Minibinder design against a putative tail fiber assembly protein from Enterobacterales

Target sequence (possibly a single domain of the protein): MVRSQKCELMKTPFTSAQWQQQAGYEKQHLMGVAKEHIASLQYAVDLKMATDEEQAALAEWKKYCVLLNRVDCSAAPDIQWPELPS

Starting binder sequence: SREQKIFQAEFYLKLLEHYAEYEDIPEEYREKLHPLIKEGIKLLKELLKALKAGDEKRSRKIIREVRPILREIIRIAKKLGMVKGINENSLLQ

Folding the sequences together gives this model.
Amino acid sequence: MVRSQKCELMKTPFTSAQWQQQAGYEKQHLMGVAKEHIASLQYAVDLKMATDEEQAALAEWKKYCVLLNRVDCSAAPDIQWPELPS
Amino acid sequence: SREQKIFQAEFYLKLLEHYAEYEDIPEEYREKLHPLIKEGIKLLKELLKALKAGDEKRSRKIIREVRPILREIIRIAKKLGMVKGINENSLLQ
């Protein structure tokens, strides 16, 4: 049996361009969320006030931002979004 | 922007209307999905009306109400293989 990822475009009412536009808005939003978390945590680290938890969270958010930046919206809807840091 | 929100509201409204007519949903999931889709469609239509009227306060209120409904619909739809490429944690942002 060949495992085929059926073209999602065949089961939804959207063109590739519409999927790409939606993905672009989503990526833009998520980048903003990541930047806000990073900025807040970075202040704590720079001032040597960060807890161990805050320092770990900063690393996780930076990793998320790197992975998110690599998302290629032109591949929409076939995009694997990175998971939000826990 | 208001233009972005109108696009997204129309995008999700069209998706939910498509799901409302989708015949391959197992009955046990249809019972859970049907009321969510019905309410989601109602709220998205009201959202579009508020957005096009420039009613920002009402638009924000409706977005807060519909977002968890959309999140659950998309979560289930992904579980059933009906969609991918939508992040249910960033809906109508």

All structures and effects on binding described here were predicted by computation, and none was measured.

The first variant, N89D, was predicted to be neutral relative to the starting design, which served as the baseline until a variant outranked it. Binder position 89 lay in a loop near the C-terminus and rested against target L84 as either asparagine or aspartate, two side chains of nearly the same shape. Nearby, binder N87 stopped packing against target E26 and binder S90 lost its hydrogen bond to the same residue, while binder F7 picked up target Q18. These shifts brought no net advantage, and the substitution was not kept.

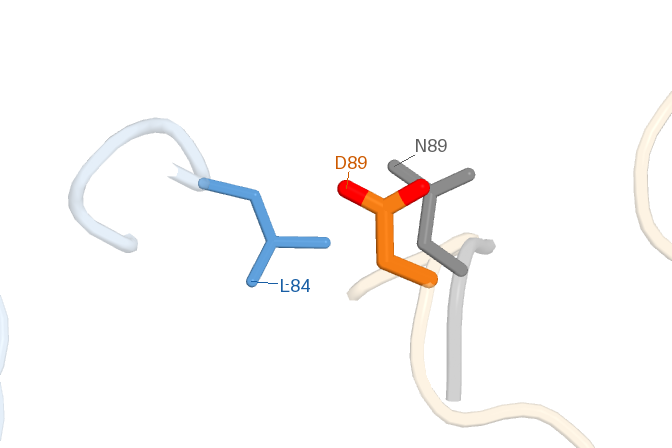
N89D beside target L84, with the old side chain in gray, the new one in orange and the target in blue. Here and below, any dashes link polar atoms that lie close in one sampled model; the description keeps to bonds found in a majority of the models.

L43A was predicted to be harmless. This position in the binder's second helix had no persistent contact with the target as leucine or as alanine, which probably explains why shortening it made so little difference. The baseline was unchanged.

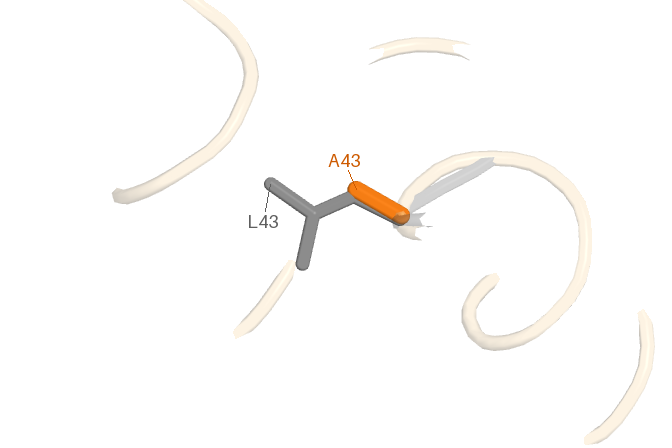
L43A, with the old binder superimposed on the new pose and no target residue near enough to show.

I86S ranked about level with the baseline. In the binder's C-terminal loop, I86 had leaned on target W19, whereas the small, polar serine only grazed target E26 and W81. Binder N87 and S90 both lost their hydrogen bonds to target E26, and N87 its packing there too. In exchange, binder S90 settled against target E26, binder Y22 against target E8 and binder M82 against target L9. The new contacts may have offset the losses, but the baseline retained I86.

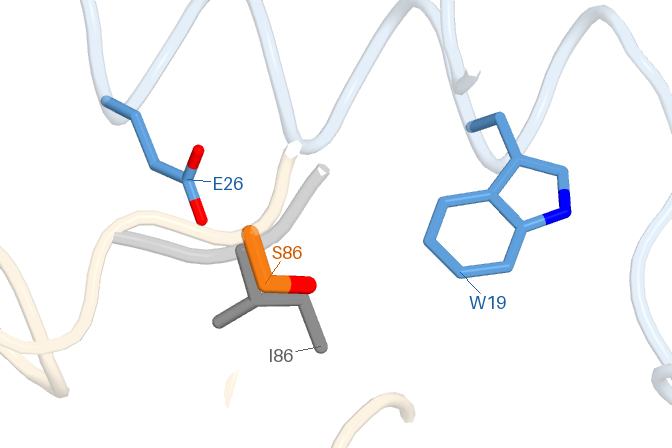
I86S with target W19 and E26.

S90A was favored by the calculation. The serine, in the same binder loop, had hydrogen-bonded to target E26 and touched target L30, both on a helix. Alanine gave up the hydrogen bond and packed against both residues. A methyl group plausibly suited the leucine and the aliphatic stem of the glutamate better than a hydroxyl, which must shed water to enter an interface. Elsewhere, binder F7 gained contact with target Q18 and binder N87 stopped packing against target E26. The S90A variant became the baseline.

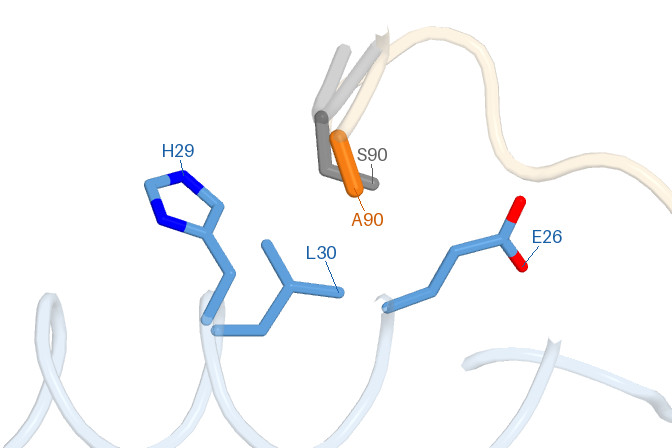
S90A with target E26, H29 and L30.

F11Y was predicted to be strongly deleterious. Binder F11, on the first helix, sat against target F14, W19 and Q22, and tyrosine touched the same residues. Binder F7 lost target Q18 and binder Y22 lost target L9, although the backbone of binder G85 formed a hydrogen bond to target W81. The contacts at position 11 did not account for so large a drop. One possibility is that the added hydroxyl was crowded or left without a partner in this largely aromatic site. F11 was retained.

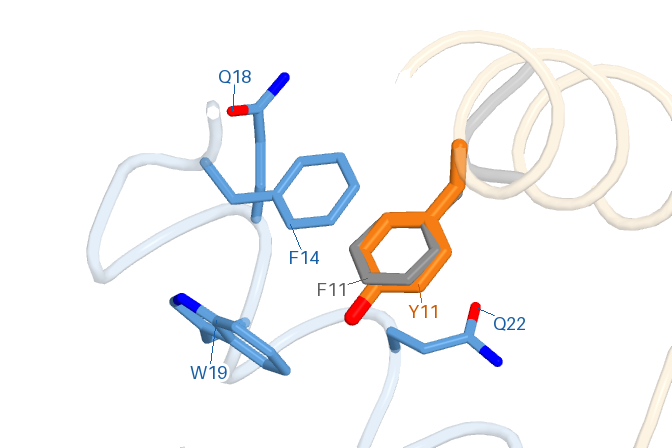
F11Y with target F14, Q18, W19 and Q22.

The calculation was indifferent to Y22A. Binder Y22, in a loop following the first helix, had lain against target L9 and M10, and alanine scarcely reached L9. Binder M82 moved into contact with target L9 and may have compensated. Since a whole aromatic ring could be removed at no clear cost, this contact appeared to be peripheral. The baseline stayed as it was.

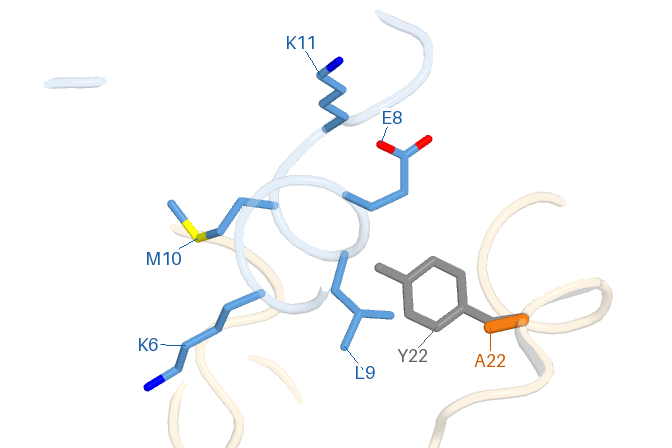
Y22A with target K6, E8, L9, M10 and K11.

L15H ranked lower than the baseline. The leucine, on the binder's first helix, had packed against target F14. Histidine kept that contact and also reached target W19, but binder H18 lost its hydrogen bond to the backbone of target K11. A polar imidazole was probably a poorer match than leucine for this hydrophobic patch, and it may have displaced the neighboring turn of the helix. Touching more of the target did not help, and the substitution was discarded.

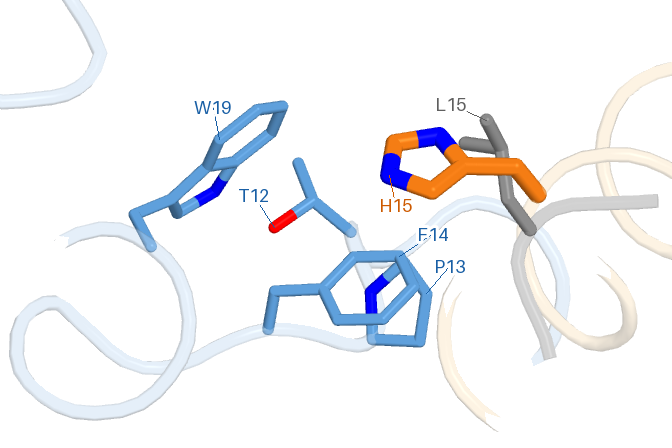
L15H with target T12, P13, F14 and W19.

N87S was predicted to be beneficial. Before and after, this binder loop residue hydrogen-bonded to target E26 through its backbone and packed against target W81, so the amide side chain was needed for neither interaction. The main difference lay two residues away, where the backbone of binder G85 recovered the hydrogen bonds to target W81 and the backbone of target P77 that it had made in the starting design. Binder Y22 meanwhile lost contact with target L9. The smaller serine may have let the loop seat more closely. N87S/S90A became the baseline.

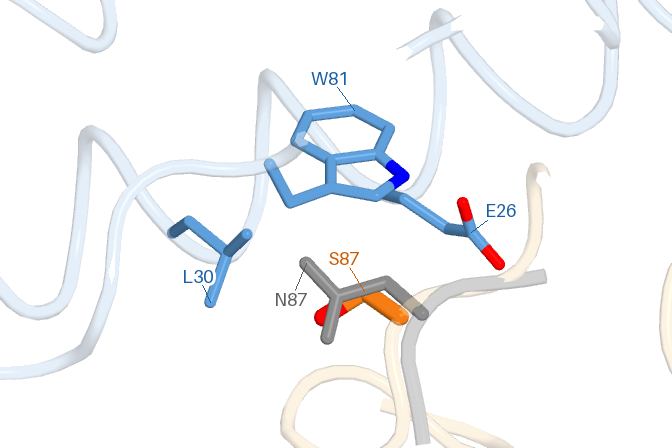
N87S with target E26, L30 and W81.

K84R was neither favored nor disfavored. In this baseline, binder K84, also in the C-terminal loop, only brushed target P77, D78 and I79. Arginine formed a salt bridge with target D78, a natural pairing for a guanidinium group, yet the ranking hardly moved. Ion pairs exposed to solvent often contribute little, which may have been the case here. The lysine stayed.

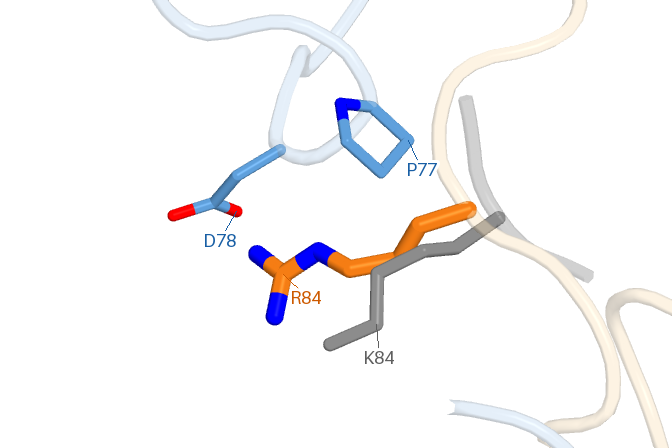
K84R with target P77 and D78.

N89D, now made on the N87S/S90A baseline, ranked higher. The binder residue again contacted target L84 in both forms, and the only new contact was the packing of binder S87 against target E26. Nothing about a leucine partner calls for a negative charge, so the effect may have been indirect, through the conformation of the loop. The same substitution had been neutral in the starting design, suggesting that its value depended on the residues around it. N87S/N89D/S90A became the baseline.

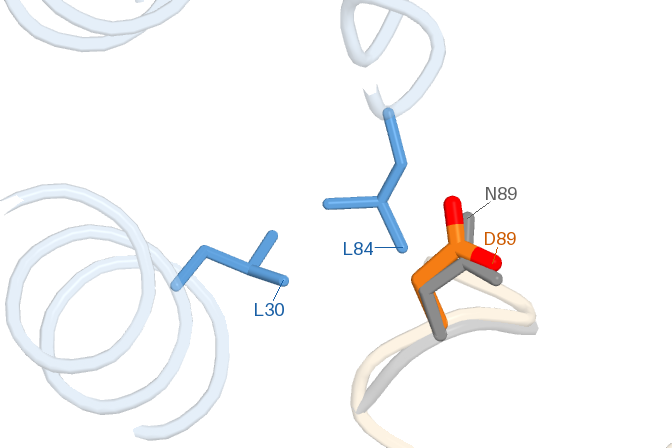
N89D on the N87S/S90A background, with target L30 and L84.

K84W was disfavored by the calculation. In the new baseline, binder K84 packed against target P77 and D78 and formed a salt bridge with D78. Tryptophan kept only the packing against D78, and the adjacent binder V83 came away from target W19. Together with the neutral result for arginine, this suggested that a flexible, positively charged side chain suited this acidic target loop better than a bulky, uncharged ring. The variant was dropped.

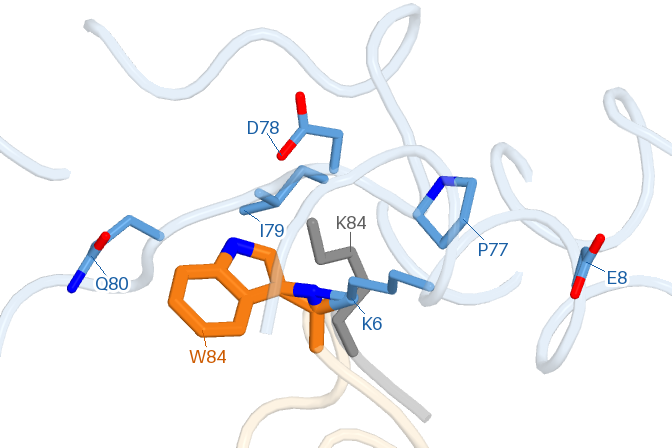
K84W with target K6, E8, P77, D78, I79 and Q80.

F11Y, repeated on this baseline, was inferior by the score. Tyrosine once more occupied the site formed by target F14, W19 and Q22, but the surrounding interface loosened. Binder Q8 lost target Y25, binder V83 lost target W19, and binder K14 lost its hydrogen bond to the backbone of target P13. The penalty was smaller than before and the lost contacts differed, but both results were consistent with a site that accommodated the extra hydroxyl poorly. The baseline kept F11.

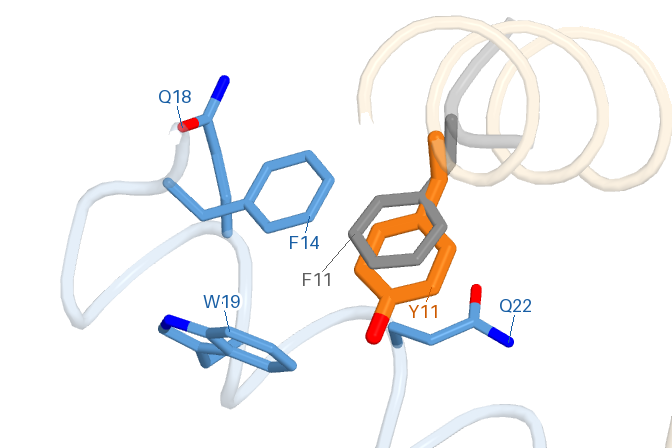
F11Y on the N87S/N89D/S90A background, with target F14, Q18, W19 and Q22.

I86T was predicted to be harmful. Threonine preserved the β-branching of binder I86 but was shorter and more polar, and it made only glancing contact with target W19, E26 and W81 where isoleucine had packed against W19. Serine had given up that packing without a net penalty, though in the starting design and with new contacts forming elsewhere. No such gains appeared with threonine, so the loss may simply have gone uncompensated. I86 was retained.

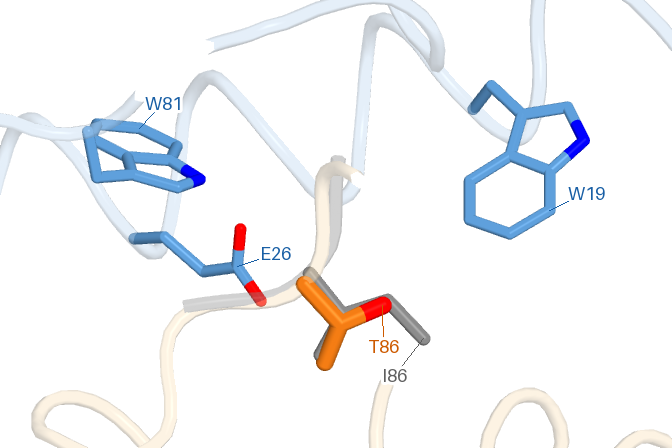
I86T with target W19, E26 and W81.

A90V ranked far below the baseline. Valine at this binder loop position kept the contacts of alanine with target E26 and L30 and added target H29. Although alanine had been preferred to serine, more hydrophobic bulk did not extend the gain. The likely reading is that there was room against the target helix for only a small side chain, and that the branched valine crowded it or strained the binder backbone. Alanine remained in place.

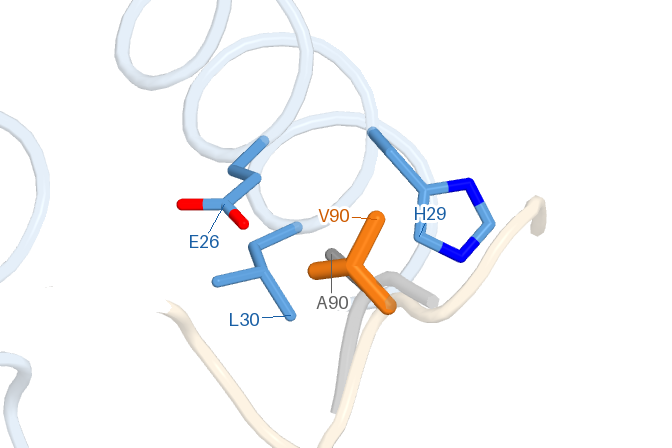
A90V with target E26, H29 and L30.

G85P was strongly disfavored. The backbone of binder G85 had hydrogen-bonded to target W81 and to the backbone of target P77. Proline lost both bonds and rested on target I79 instead. Binder V83 also lost target W19, while binder A90 gained target H29. Proline has no amide hydrogen to donate and cannot adopt many conformations open to glycine, so it probably prevented the loop from lying correctly on the target. The substitution was rejected.

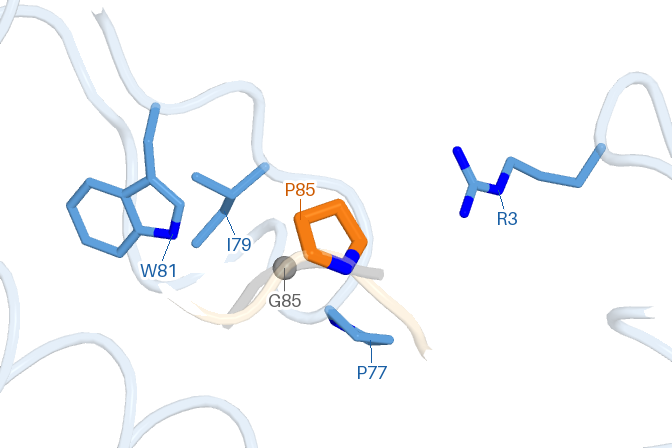
G85P with target R3, P77, I79 and W81.

Y22F was predicted to be neutral. In this baseline, binder Y22 made only marginal contact with target K11, and phenylalanine had no consistent contact with the target. As with alanine earlier, the result suggested that this loop position contributed little. The baseline did not change.

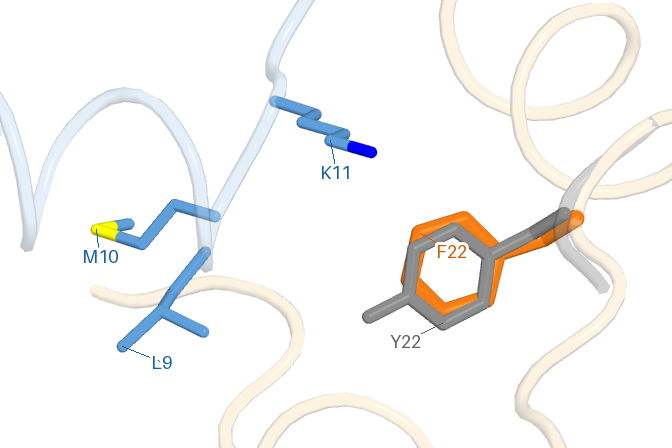
Y22F with target L9, M10 and K11.

The best design overall was N87S/N89D/S90A, which ranked far above the starting design and had a confidently predicted interface.

Final binder sequence: SREQKIFQAEFYLKLLEHYAEYEDIPEEYREKLHPLIKEGIKLLKELLKALKAGDEKRSRKIIREVRPILREIIRIAKKLGMVKGISEDALLQ

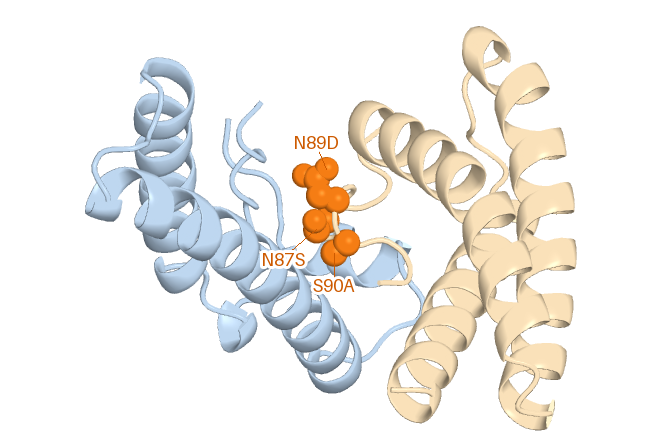
The whole final complex, with the target in pale blue, the binder in pale orange and the side chains that differ from the start as orange spheres.

In the predictions, the target was held by two parts of the binder. On the first helix, the calculation favored nonpolar side chains against the aromatic patch of target F14 and W19: phenylalanine over tyrosine at binder position 11, and leucine over histidine at 15. Around them, binder Q4, F7 and Q8 covered target Y25, binder Y12 hydrogen-bonded to target Q22, and binder K14 and H18 hydrogen-bonded to the target backbone at P13 and K11, although none of these positions was varied. Binder positions 22 and 43 tolerated the substitutions tried.

In the binder's C-terminal loop, the predictions favored lysine or arginine at 84 beside target D78, glycine at 85 for backbone hydrogen bonds to target P77 and W81, and, less conclusively, isoleucine at 86 against target W19. They also favored a small serine at 87, alanine at 90 against target E26 and L30, and aspartate at 89 once those two were present. They argued against tryptophan at 84, proline at 85, threonine at 86 and valine at 90. Overall, the calculation preferred a loop with compact side chains and intact backbone hydrogen bonds, and a helix with no added polar groups on the aromatic patch.